Client: The target is a nucleotidyltransferase from Cyanobacteriota, possibly a single domain of it: MKIDELLHEKREKILQIAQKHGAYNVRIFDLGVQDKPQLDEEVDFLVNLEPERSLLDQGGLLMELRDLLGCEVYVFTEAGLQEDYRDRVLKEAIPV

The starting nanobody, numbered sequentially along its chain, is: QVQLVESGGGLVQAGGSLRLSCTASGYTDSLEIYAWYRQAPGKERELVAAINSDGSPKYADSVKGRFTISRDNTKNTVSLQMDSLKPEDTAVYYCNAFNLYGRPSDNKVFWGQGTQVTVSS

The two are predicted to dock like this:
Amino acid sequence: MKIDELLHEKREKILQIAQKHGAYNVRIFDLGVQDKPQLDEEVDFLVNLEPERSLLDQGGLLMELRDLLGCEVYVFTEAGLQEDYRDRVLKEAIPV
Amino acid sequence: QVQLVESGGGLVQAGGSLRLSCTASGYTDSLEIYAWYRQAPGKERELVAAINSDGSPKYADSVKGRFTISRDNTKNTVSLQMDSLKPEDTAVYYCNAFNLYGRPSDNKVFWGQGTQVTVSS
């Protein structure tokens, strides 16, 4: 199953898990430097966190999304993006 | 690479205490979060406690007031003090660490091999 199809199929659950951890504005992005093995994919999520949420919520979200999707998952906040690519990622990220 | 090594598991009577320790080695400079997870047979893995780089902890409700997580950034060590142990705490306990900053390809999650904790009644 292609990763785009998996994300579409699991969209409601992804959003439910995000809400559980206080994450919203759930987006995906691609820096264009990925090397995709035949059977392995990675998914890079960009989210905002509610006030009073911490790195602990972000890490928990990452772990639950990995369990759900069965692939490598990374979760970023806007402040957590390195300056070198922050503007490009913010412009190019698309809603789940 | 980061390698996580757990120690301190064992057999203990209900009401007793254990202290788990996990030491990280390798490229540890950017590890932001250490956590302890546990998994009992036939159950899903669950978060027990986590601690970020500023020392702020978070606990599962089932262990609040009984368990204490701490970290020593100079030794790259995280510990879990487990007091007032109950048979329900019996599980394999896994050390977990990761960073959330940097390039997407640098955002890595690491696991130890686990240490058995058995609490007898």

How does it sit?

Consultant: Every structure and binding effect discussed here is a computational prediction, not a measurement. The binder's I33, N52, K58, L100 and Y101 gather around the target's helical L55 and L56. Binder V109 and W111 cover target M63, while P104 in CDR3 rests against target F29, L31, D44 and F76. Salt bridges join binder R45 and K58 to target D67 and D57, respectively.

Client: What happens with I to F at position 51 in CDR2 and L to S at position 100 in CDR3?

Consultant: Predicted affinity falls, so the start remains the baseline. Binder I51 only grazes target L56, whereas L100 lies against target L55 and Q58. The variant has no reliable pose. Losing leucine's nonpolar surface is a plausible cause, but the two replacements cannot be separated.

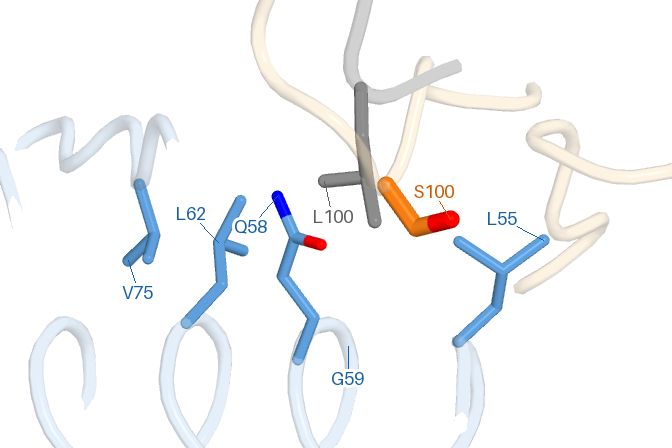
L to S at position 100 is shown near target L55, Q58 and G59, with the old side chain gray, the new one orange and target residues blue. Only one of the repeated predictions is pictured each time, with dashes for its possible hydrogen bonds; the discussion ignores those that don't recur across predictions.

Client: And S to G at position 105 in CDR3?

Consultant: That is predicted to be advantageous and becomes the baseline. Serine has no steady partner, and glycine merely brushes target E42. Elsewhere, binder R103 gains a hydrogen bond to target Q82, and P104 leaves target D44. Glycine's flexibility may let the loop settle differently.

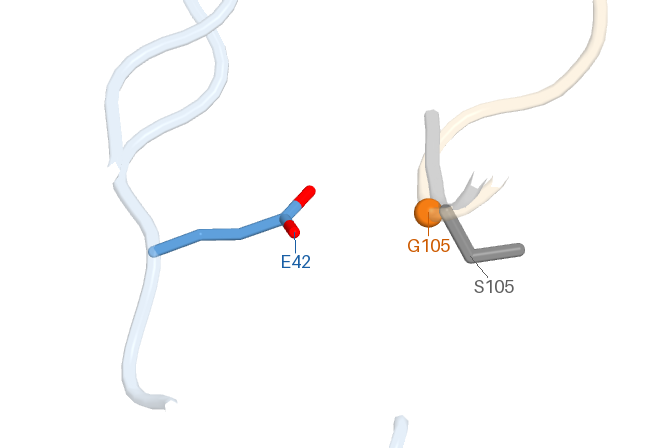
S to G at position 105 is shown beside target E42.

Client: What about N to Q at position 96, L to F at position 100 and Y to L at position 101, all in CDR3?

Consultant: Predicted affinity falls sharply, and the baseline stays. There, binder N96 skims target M63, L100 meets target L55, Q58 and G59, and Y101 meets target L55 and G80. The variant cannot be placed with confidence. Phenylalanine may fit poorly against the helix, though any of the three could be responsible.

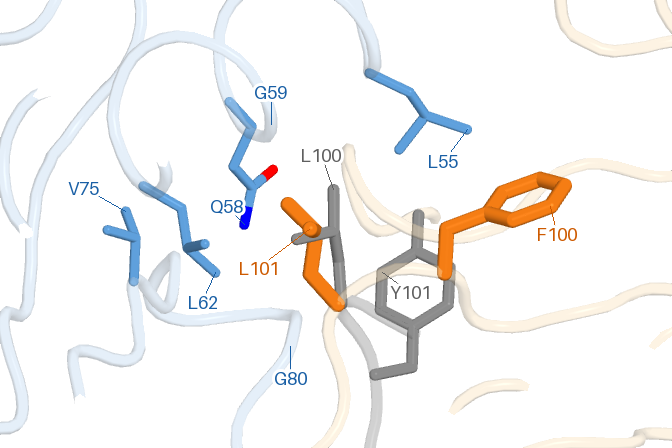
L to F at position 100 and Y to L at position 101 appear with target L55, Q58 and G80.

Client: How does G to N at position 102 in CDR3 fare?

Consultant: It is predicted to be damaging and is dropped. Both residues make only faint contact with target F76, Q82 and Y85, so the contacts do not explain the loss.

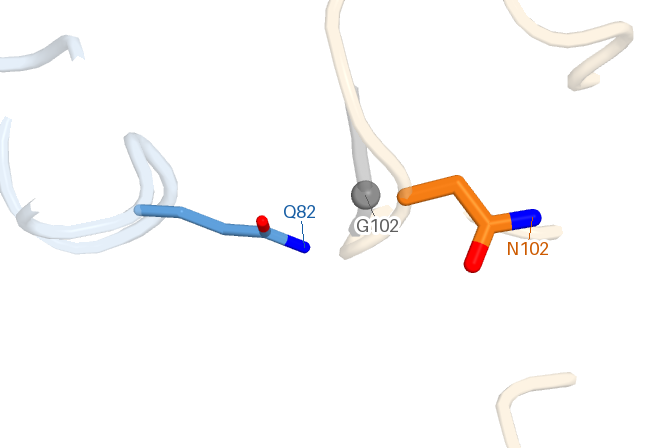
G to N at position 102 is shown beside target Q82.

Client: And N to E at position 52 in CDR2, with P to Y at position 104?

Consultant: The pair is predicted to be very damaging, so neither is kept. Baseline N52 leans on target L56, and P104 nestles among target F29, L31, F76 and Y85. No dependable pose emerges afterward. Placing a charge beside leucine could be costly, as could exchanging compact, rigid proline for a large aromatic residue.

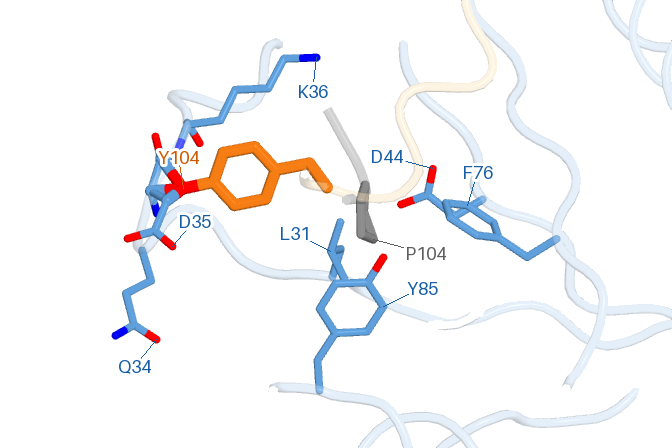
P to Y at position 104 appears with target L31, F76 and Y85.

Client: What does A to I at position 50 in CDR2 do?

Consultant: Predicted affinity falls steeply, and alanine stays. It sits just within reach of target L56, while the variant has no convincing placement. There may be too little room here for a larger, branched side chain, even a hydrophobic one.

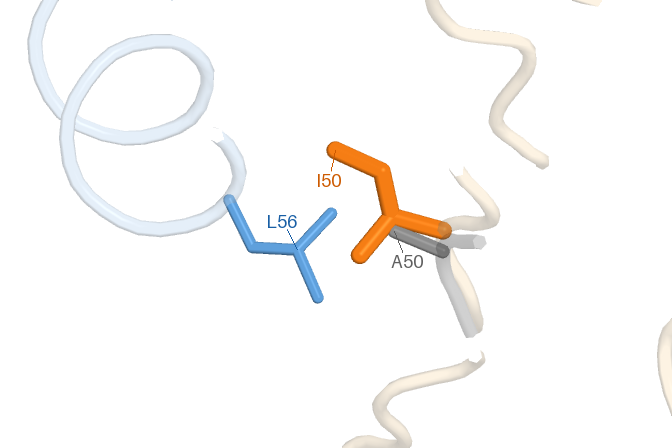
A to I at position 50 is shown beside target L56.

Client: How about N to S at position 52, with N to Q at position 107 in CDR3?

Consultant: They are predicted to be tolerated, without displacing the baseline. Serine keeps the contact with target L56. Binder N107 touches and hydrogen-bonds to target Y74; the longer glutamine lies against target L62, Y74 and F76 and bonds to R66 and the V75 backbone. However, binder Y101 loses target G80 and V109 loses target R66, perhaps offsetting the gains.

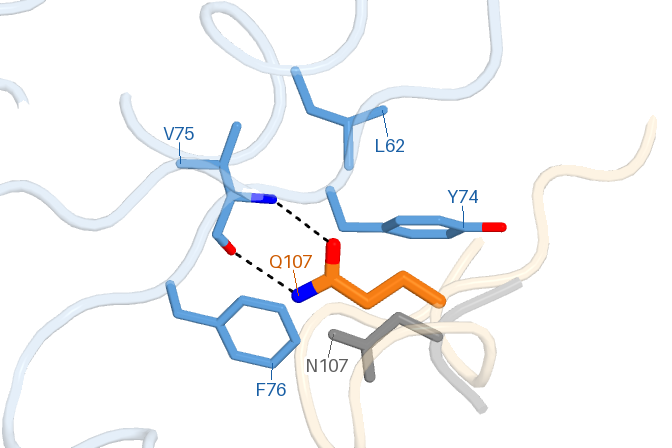
N to Q at position 107 appears with target L62, Y74, V75 and F76.

Client: And L to T at position 100 alone?

Consultant: A large fall in predicted affinity leaves leucine in place. Its packing against target L55, Q58 and G59 gives way to an uncertain pose. Since the serine and phenylalanine variants also lose ground, I infer that this site suits leucine's shape as well as its hydrophobicity.

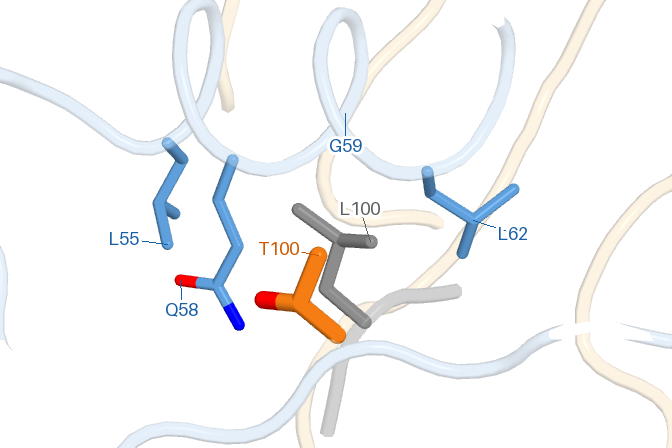
L to T at position 100 appears with target L55, Q58, G59 and L62.

Client: What about G to I at position 105?

Consultant: It is predicted to be strongly damaging, so glycine remains. Glycine hardly reaches target E42, and the isoleucine variant lacks a trustworthy pose. Branching close to the backbone may hinder the loop's preferred shape.

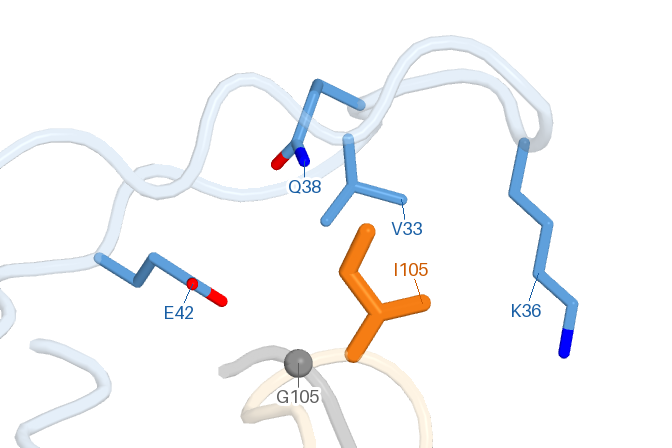
G to I at position 105 appears with target V33, K36, Q38 and E42.

Client: And P to K at position 104?

Consultant: Predicted affinity falls, and proline is retained. Lysine forms salt bridges with target E42 and D44 and a hydrogen bond to Q38, but gives up proline's contacts with F29 and Y85. Binder R103 also loses its links to target Q82, D84 and Y85. The new charge pairs, including binder K58 with target D57, apparently cannot repay those losses.

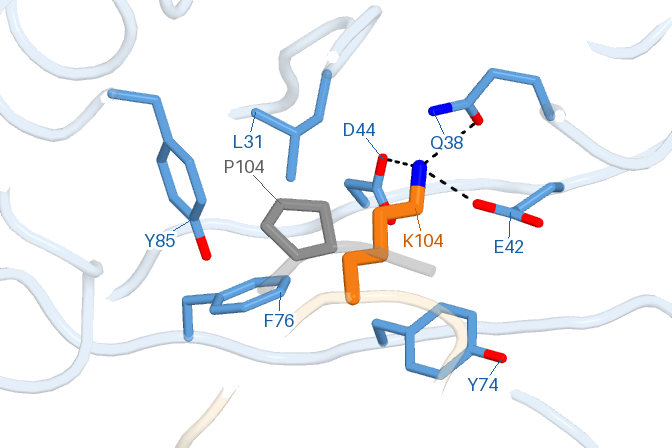
P to K at position 104 appears with target Q38, E42, D44 and Y85.

Client: What follows from E to N at position 32 in CDR1, P to L at position 57 in CDR2 and F to Q at position 98 in CDR3?

Consultant: Predicted affinity rises, and all three enter the baseline. Binder N32 settles against target L55, which glutamate only grazes, and position 57 stays at the fringe of target L56. Binder Q98 touches target G59 and M63 more lightly than phenylalanine does, while R103 gains packing with target Q82. Removing a charge beside leucine may help, but no single replacement can be credited.

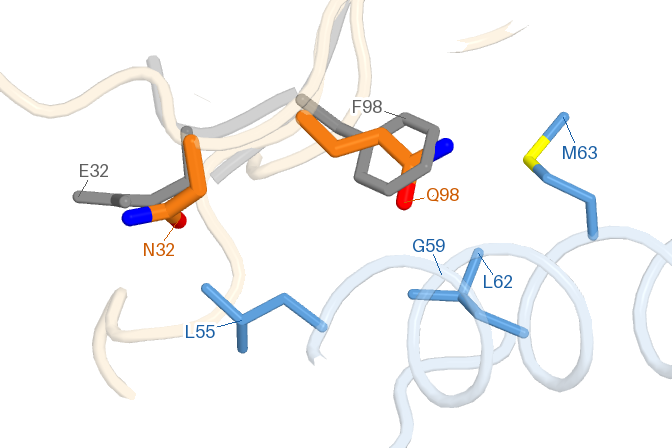
F to Q at position 98 and E to N at position 32 appear with target L55, G59, L62 and M63.

Client: And I to V at position 33 in CDR1, with K to Y at position 58 in CDR2?

Consultant: Together they are predicted to be severely damaging and are discarded. Baseline I33 spans target L55 and L56, while K58 only skirts target H21, L56 and D57. The variant's placement is unresolved. Shorter valine might cover the leucines less well, although tyrosine could contribute to the loss.

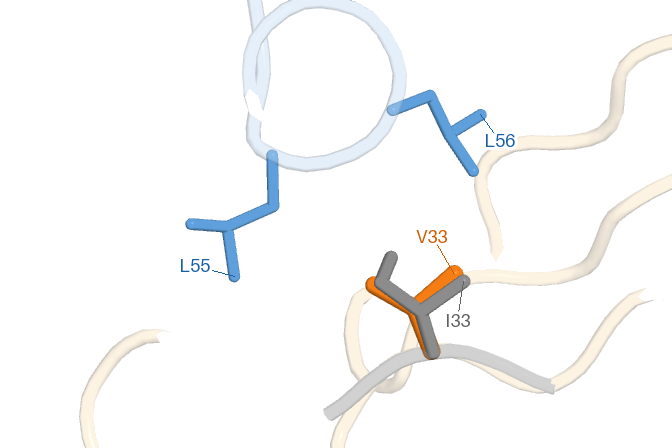
I to V at position 33 appears near target L55 and L56, with the variant laid onto the earlier design's pose.

Client: How about Y to S at position 101, with N to Q at position 107?

Consultant: This variant is predicted to be advantageous and becomes the baseline. Serine gives up tyrosine's packing with target L55 and G80 and just brushes F76. Position 107 trades a hydrogen bond to target K36 for one to the V75 backbone, plus packing against Y74 and F76. Binder G102 gains a backbone-to-backbone hydrogen bond with target Q82, and K58 engages target L56 and D57. These gains seem to outweigh binder L100 leaving target G59 and R103 losing its bonds to target Q82 and D84.

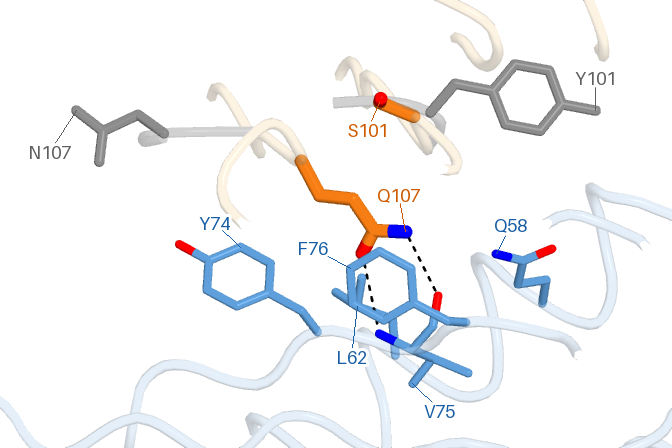
N to Q at position 107 and Y to S at position 101 appear with target Y74, V75 and F76, with the old binder laid onto the new pose.

Client: What about K to Y at position 58, G to N at position 102 and R to I at position 103?

Consultant: Predicted affinity is about level, so the baseline holds. Tyrosine forfeits the salt bridge to target D57 and most contact with L56. Asparagine keeps the backbone bond to target Q82, adds one to the G80 backbone and lies along G80, L81 and Q82. Isoleucine preserves arginine's packing against target Q82 and Y85 but loses the hydrogen bond to Y85. Gains and losses may cancel.

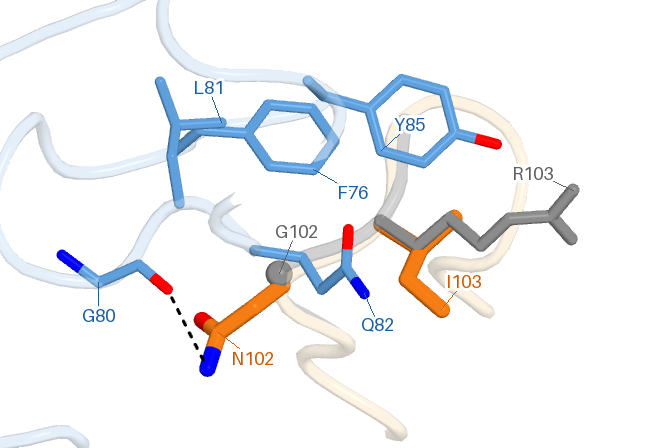
G to N at position 102 and R to I at position 103 appear with target G80, L81, Q82 and Y85.

Client: And G to R at position 105?

Consultant: It is predicted to be tolerated, but is not carried forward. Where glycine now grazes target Q34 and F76, arginine forms salt bridges with D30 and D44 and rests against E42 and Y74. Binder Q107 gains contacts too, but P104 loses target F76, V109 loses target R66, and K58 nears the like-charged target R53. Size alone therefore seems unlikely to explain isoleucine's result here.

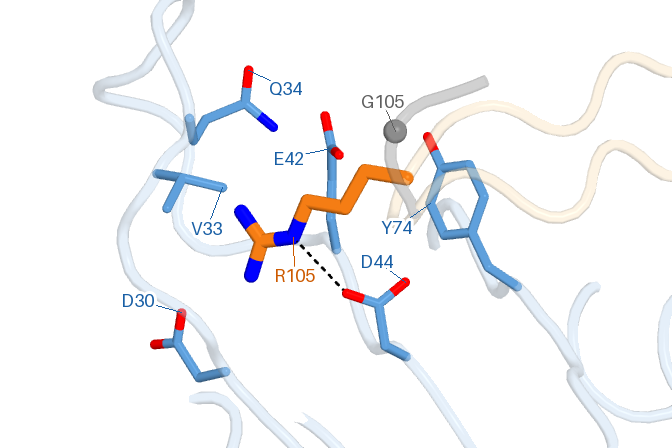
G to R at position 105 appears with target D30, E42, D44 and Y74.

Client: What does S to D at position 56 in CDR2 do alongside G to N at position 102?

Consultant: Predicted affinity is essentially unchanged, and the baseline stands. Aspartate lies against target S54 and L56, whereas serine barely reaches L56. Asparagine again adds contacts along target G80 to Q82. Binder A50 gains target L56, while N52 loses target L55. The contacts do not explain why no benefit follows.

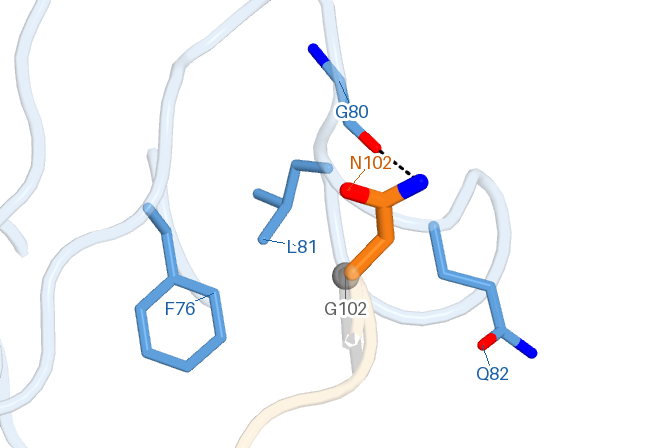
G to N at position 102 appears with target F76, G80, L81 and Q82.

Client: Which design is best overall?

Consultant: The one combining N32, L57, Q98, S101, G105 and Q107: QVQLVESGGGLVQAGGSLRLSCTASGYTDSLNIYAWYRQAPGKERELVAAINSDGSLKYADSVKGRFTISRDNTKNTVSLQMDSLKPEDTAVYYCNAQNLSGRPGDQKVFWGQGTQVTVSS

Its predicted affinity is far above the start's, and its interface is confidently modelled.

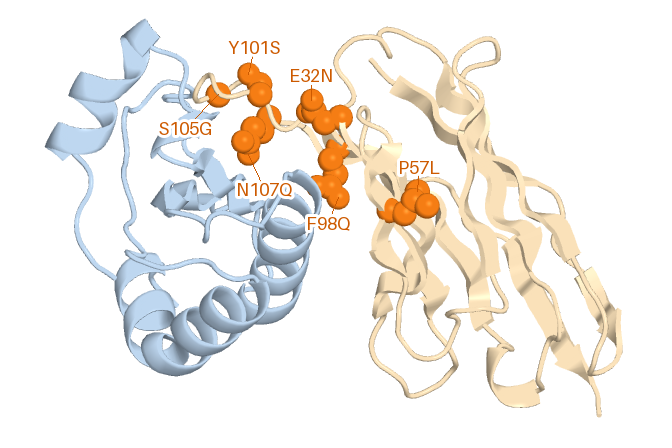
The whole final complex shows the target in pale blue and the binder in pale orange, with side chains that differ from the start as orange spheres.

Client: So what does this target want from a binder?

Consultant: The predictions favor closely fitted nonpolar contacts: binder I33 and L100 against the helix bearing target L55 and L56, P104 among target F29, L31, F76 and Y85, and V109 and W111 over target M63. Around these, binder Q107 and G102 hydrogen-bond to the target's backbone, and positive R45 and K58 pair with target D67 and D57.

They also favor alanine at binder position 50 and glycine at 105, where arginine is tolerated. They argue against isoleucine at either site, against replacing L100, and against trading P104 for salt bridges.